Student: The target is Escherichia coli protein TraM: SDQIEELIREIAAKHGIAVGRDDPVLILHTINARLMADSAAKQEEILAAFKEELEGIAHRWGEDAKAKAERMLNAALAASKDAMAKVMKDSAAQAAEAIRREIDDGLGRQLAAKVADARRVAMMNMIAGGMVLFAAALVVWASL

The starting minibinder is: SDELIEKAKEAAEELKEKVKEGEDPDELLDEVADAAEELFKEAEEMTAAGQPQEALQAVPVIVVSLLSVLREITKAMEEAEAQ

All structures and binding effects here are computed, not measured.

How does the binder's P60V mutant compare with the starting design in affinity?

Tutor: It is predicted to match it closely. On helix 3, valine keeps proline's contacts with target I46 and L133 and adds A137, to no clear benefit. The start remains our baseline.

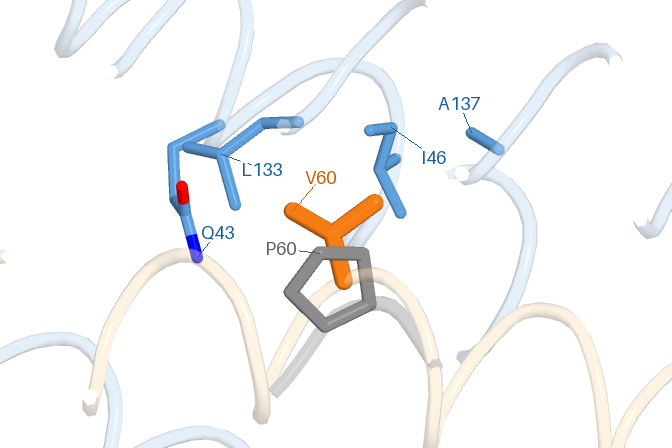
P60V near target Q43, I46, L133 and A137, with the old side chain gray, the new one orange and target residues blue. Each close-up shows one of several predicted models, with close polar atoms joined by dashes; the text goes by what most predictions agree on, which may be fewer bonds.

Student: Do L29D and T74W together favor binding or disfavor it?

Tutor: They disfavor it, in the model. Binder L29, on helix 2, originally rests against target W61, A65 and K68, and T74, on helix 3, against R60. The mutant cannot be placed reliably. Burying a charge at 29 may be costly, but either edit could be responsible.

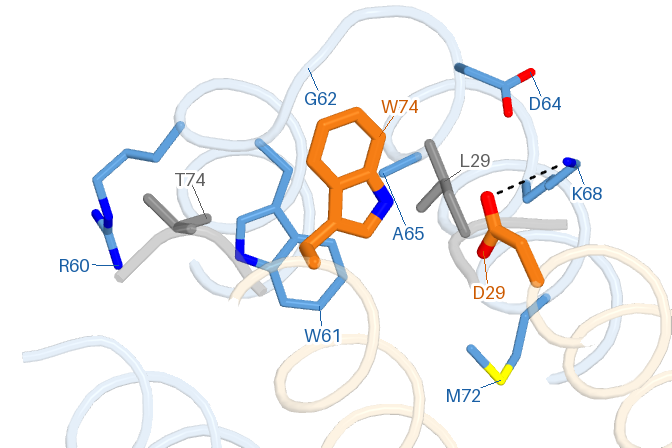
L29D and T74W with target R60, W61, A65 and K68.

Student: Would you expect D30W to loosen the binder's hold?

Tutor: Yes, the predicted hold loosens. This helix 2 aspartate touches target K68 and forms a salt bridge with target R71. Tryptophan cannot pair charges, which may explain the loss, though the mutant's placement is uncertain.

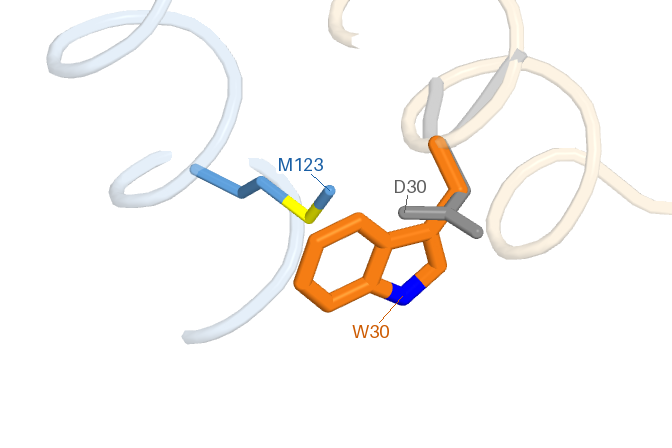
D30W near target M123, with the old binder overlaid on the new pose.

Student: So if I introduce M77R, does binding go down?

Tutor: No, predicted binding goes up greatly, and this becomes the baseline. Both side chains meet target W61 from helix 3. Arginine's positive charge may suit the aromatic ring, although the shared contact alone doesn't explain the gain. Binder L29, L67 and L70 also pick up target I57, A49 and F50, respectively.

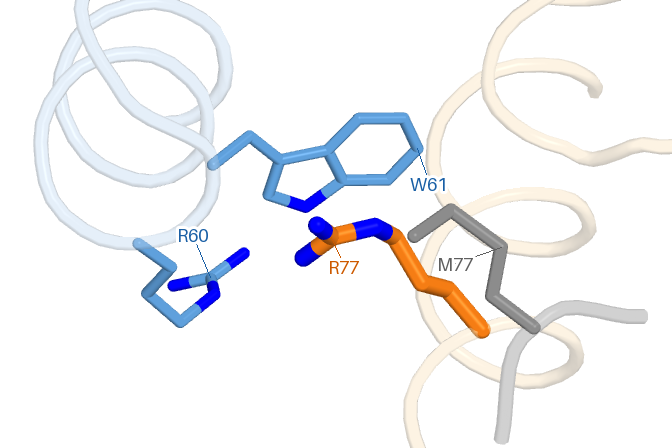
M77R beside target R60 and W61.

Student: Will S65K let the binder engage the target more strongly?

Tutor: No, about as strongly, by prediction. Neither side chain at this helix 3 position makes consistent contact with the target, and serine stays.

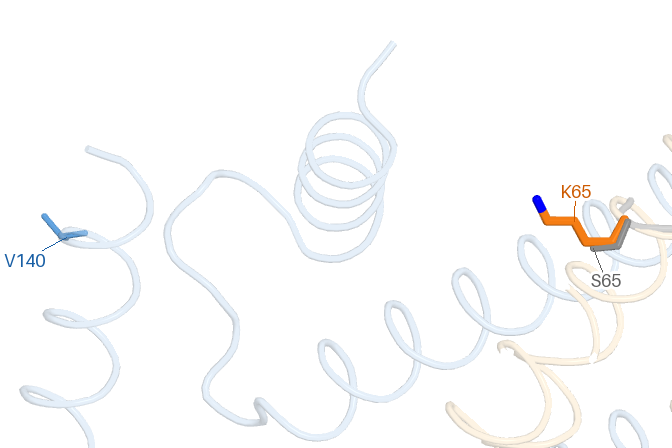
S65K with target V140.

Student: True or false: A43M makes it a weaker binder.

Tutor: False; computed binding barely shifts. On helix 2, alanine only grazes target A79, while methionine settles against it. The fuller contact apparently adds little, and the edit is dropped.

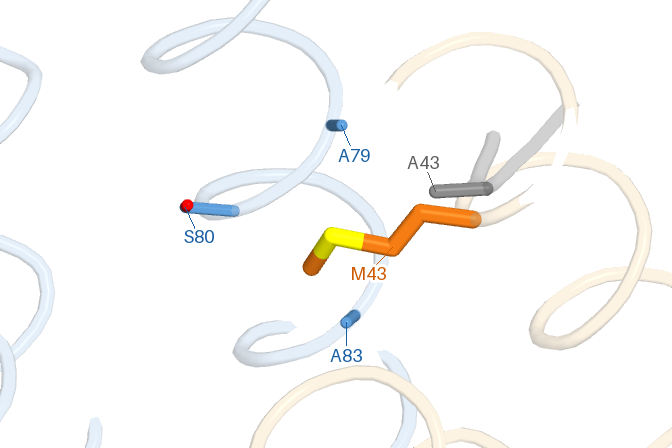
A43M near target A79, S80 and A83.

Student: How does V59A compare with the baseline?

Tutor: Its modelled affinity is similar. The helix 3 valine lies against target A79 and S80, whereas alanine merely brushes Q43 and S80. Bulk seems dispensable here, but the baseline stands.

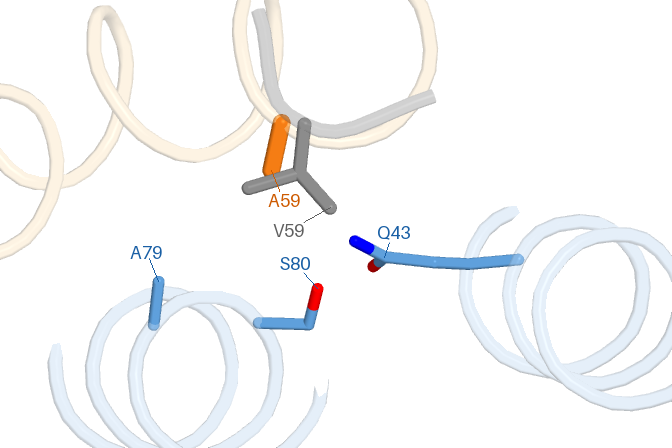
V59A with target Q43, A79 and S80.

Student: Does V63G favor binding or disfavor it?

Tutor: It strongly disfavors predicted binding. Valine nestles against target I46 and F50, while glycine hardly reaches F50. Removing the side chain probably leaves a hydrophobic gap, and glycine may also destabilize helix 3.

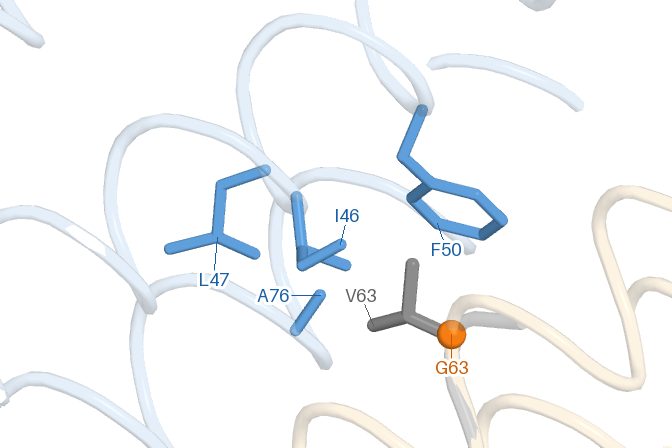
V63G among target I46, L47, F50 and A76.

Student: Would you expect L29W with R71Q to loosen the hold?

Tutor: Yes, the modelled hold loosens greatly. In the baseline, binder L29 fits among target I57, W61, A65 and K68, and binder R71, on helix 3, pairs with target E53. The mutant has no dependable docking arrangement. Crowding by tryptophan, loss of the salt bridge, or both could be responsible.

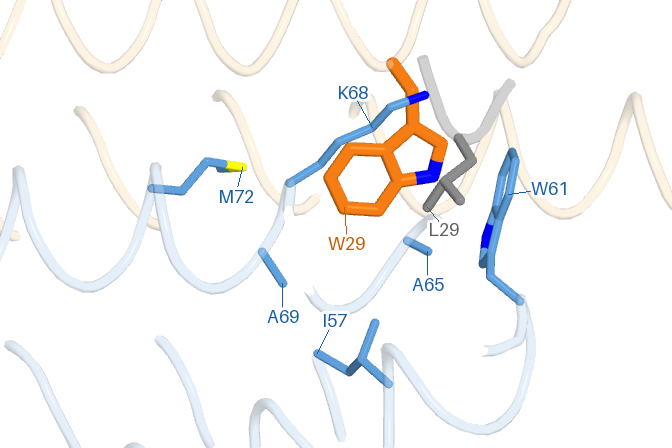
L29W among target I57, W61, A65 and K68.

Student: If I introduce E44R, does binding go down?

Tutor: No, it is predicted to go up, giving a new baseline. Both residues contact target A78 and A79 from helix 2, but glutamate puts a negative charge near target D82, whereas arginine forms a salt bridge with it. Relieving that repulsion plausibly helps.

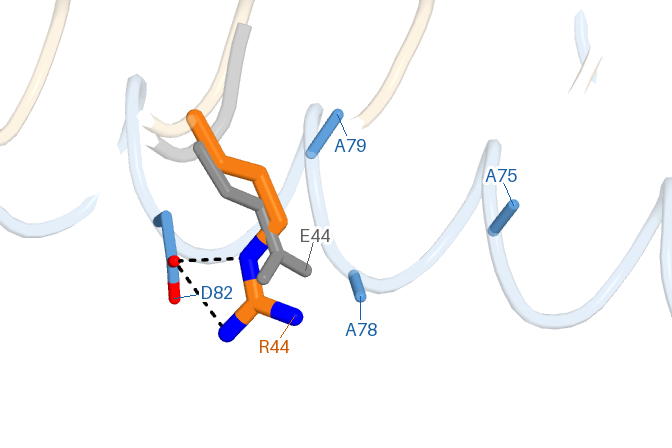
E44R with target A78, A79 and D82.

Student: Will V63I let the binder engage more strongly?

Tutor: No, about as strongly in the model, so valine stays. Isoleucine retains target I46 and F50 and also reaches L47. Valine seems to fill this hydrophobic patch well enough already.

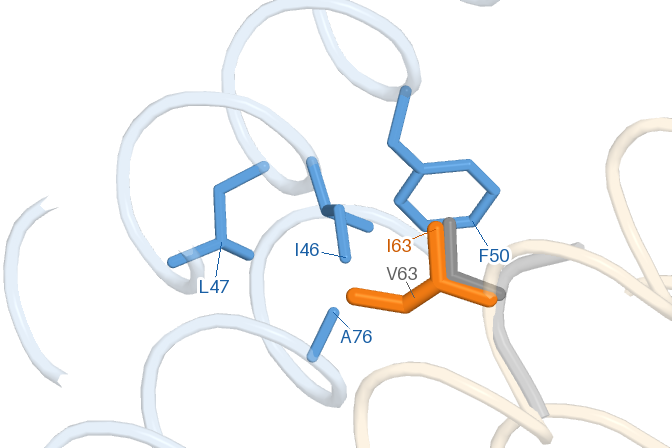
V63I beside target I46, L47 and F50.

Student: True or false: V59I with L67I weakens binding.

Tutor: False, predicted binding becomes slightly stronger, and both edits join the baseline. On helix 3, position 59 keeps target A79 and S80, while 67 adds target A49 to F50 and E53. The nonpolar fit may be snugger, but neither edit can be credited alone.

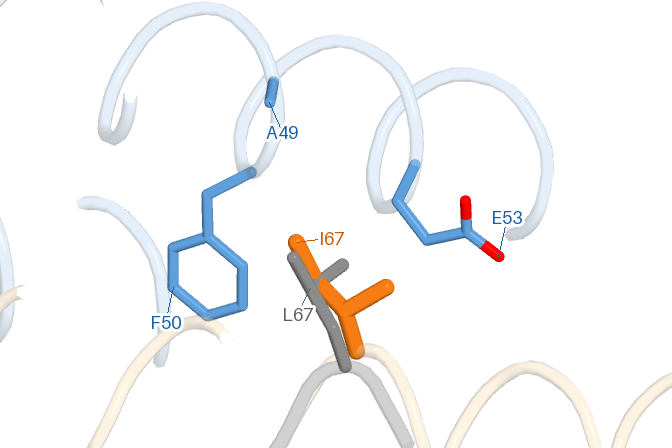
L67I with target A49, F50 and E53.

Student: How does A33F compare with that baseline?

Tutor: It falls short in computed affinity. The helix 2 alanine touches target M72. Phenylalanine adds target K68 and A69, but binder L29 loses target A65 and K68, and binder D30's contact with K68 changes. The ring probably crowds its neighbors.

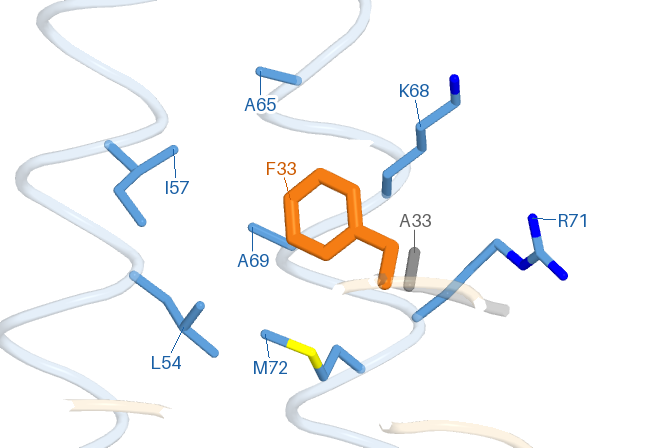
A33F near target K68, A69 and M72.

Student: Does R77Q favor binding or disfavor it?

Tutor: It disfavors it, by prediction. Arginine lies against target W61, but glutamine scarcely reaches it, and the binder shifts position. That supports the idea that this ring prefers a long, positive partner.

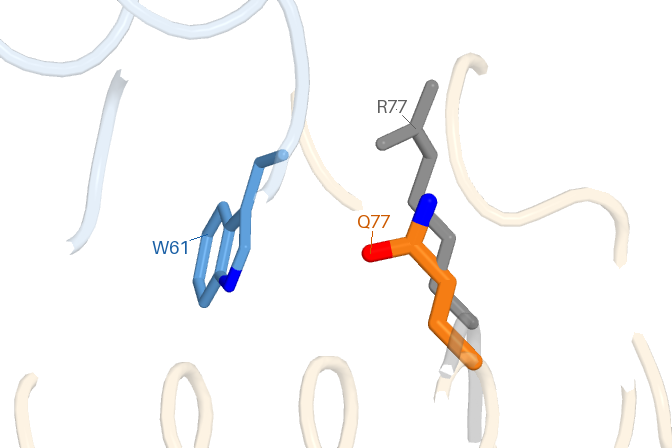
R77Q beside target W61, with the old binder overlaid on the new pose.

Student: Would you expect R44Y with P52Y to loosen the hold?

Tutor: Yes, the predicted hold loosens sharply. Position 44 loses target A78 and the D82 salt bridge. Position 52, early in helix 3, keeps target K86 and V87 but loses A83. Bulky rings may fit poorly here, though their separate effects are unknown.

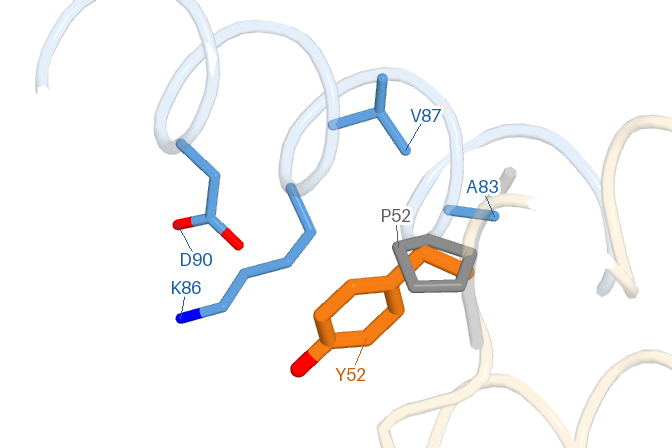
P52Y with target A83, K86, V87 and D90.

Student: So if I introduce T74R, does binding go down?

Tutor: Yes, modelled binding drops. Threonine only skims target I57, R60 and W61. Arginine presses against target R60, bringing two positive charges together, so repulsion is a likely cause.

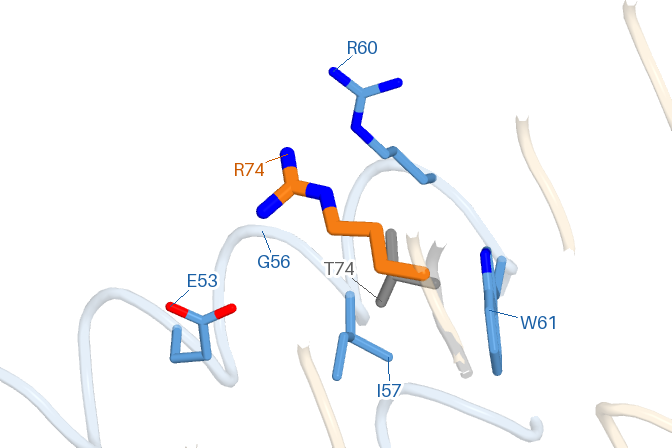
T74R near target I57, R60 and W61.

Student: Will R44I let the binder engage more strongly?

Tutor: No, it is expected to bind about as strongly, and arginine stays. Isoleucine keeps target A78 and A79 without the D82 salt bridge. This suggests that removing glutamate matters more than forming the bridge, although contacts elsewhere change too.

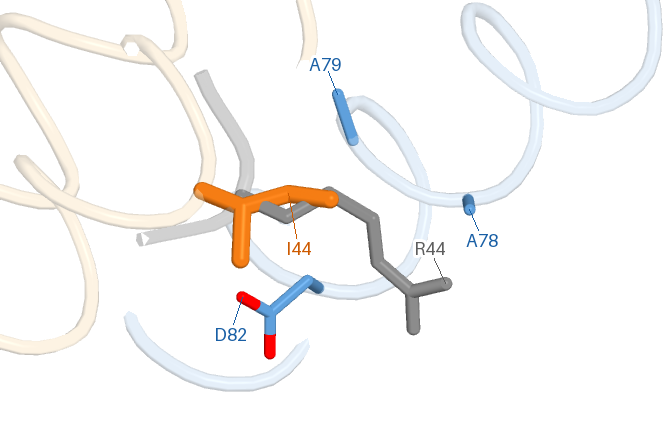
R44I with target A78, A79 and D82.

Student: True or false: I73V makes it a weaker binder.

Tutor: False; predicted binding hardly moves. The shorter valine still meets target W61 from helix 3, which may be all this position needs. The baseline is unchanged.

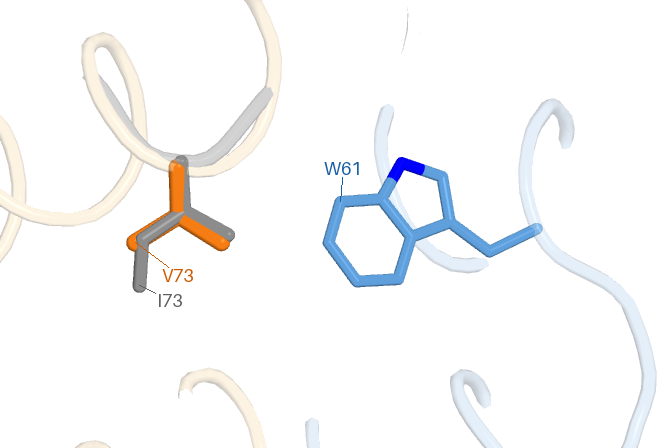
I73V beside target W61, with the old binder overlaid on the new pose.

Student: Which design comes out best overall?

Tutor: The one carrying M77R, E44R, V59I and L67I. It is predicted to bind far better than the start, with moderate confidence in its interface.

Its sequence is: SDELIEKAKEAAEELKEKVKEGEDPDELLDEVADAAEELFKEAREMTAAGQPQEALQAIPVIVVSLISVLREITKAREEAEAQ

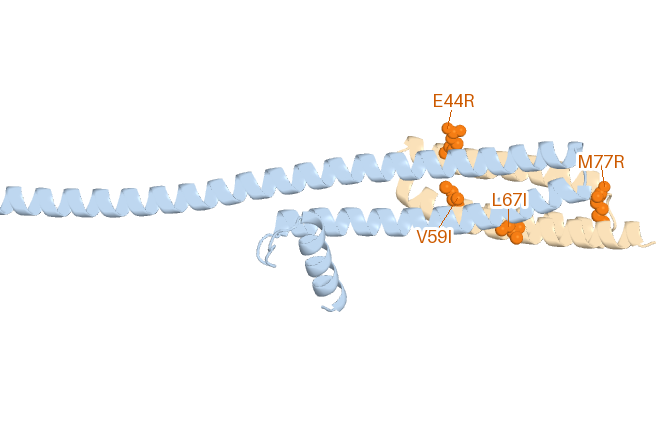
The final complex, with the target pale blue, the binder pale orange and side chains that differ from the start as orange spheres.

Student: What does this target want from a binder?

Tutor: The predictions favor a hydrophobic face on helices 2 and 3. Binder position 63 needs a side chain such as valine or isoleucine against target I46 and F50, with binder F40, L66 and I67 also gathered around F50. Leucine at 29 and a small residue at 33 suit the target surface from I57 to M72, while binder positions 59 and 73 tolerate smaller nonpolar residues.

Around that face, they favor arginine at 77 against target W61, and arginine or isoleucine at 44 near target D82. Binder D30, D34 and E37 supply acidic partners for target R71.

They argue against glycine at 63, glutamine at 77, large rings at 30 or 33, and like charges beside target D82 or R60. Aspartate or tryptophan at 29 and tyrosine at 44 or 52 are also suspect, though that evidence comes only from paired edits.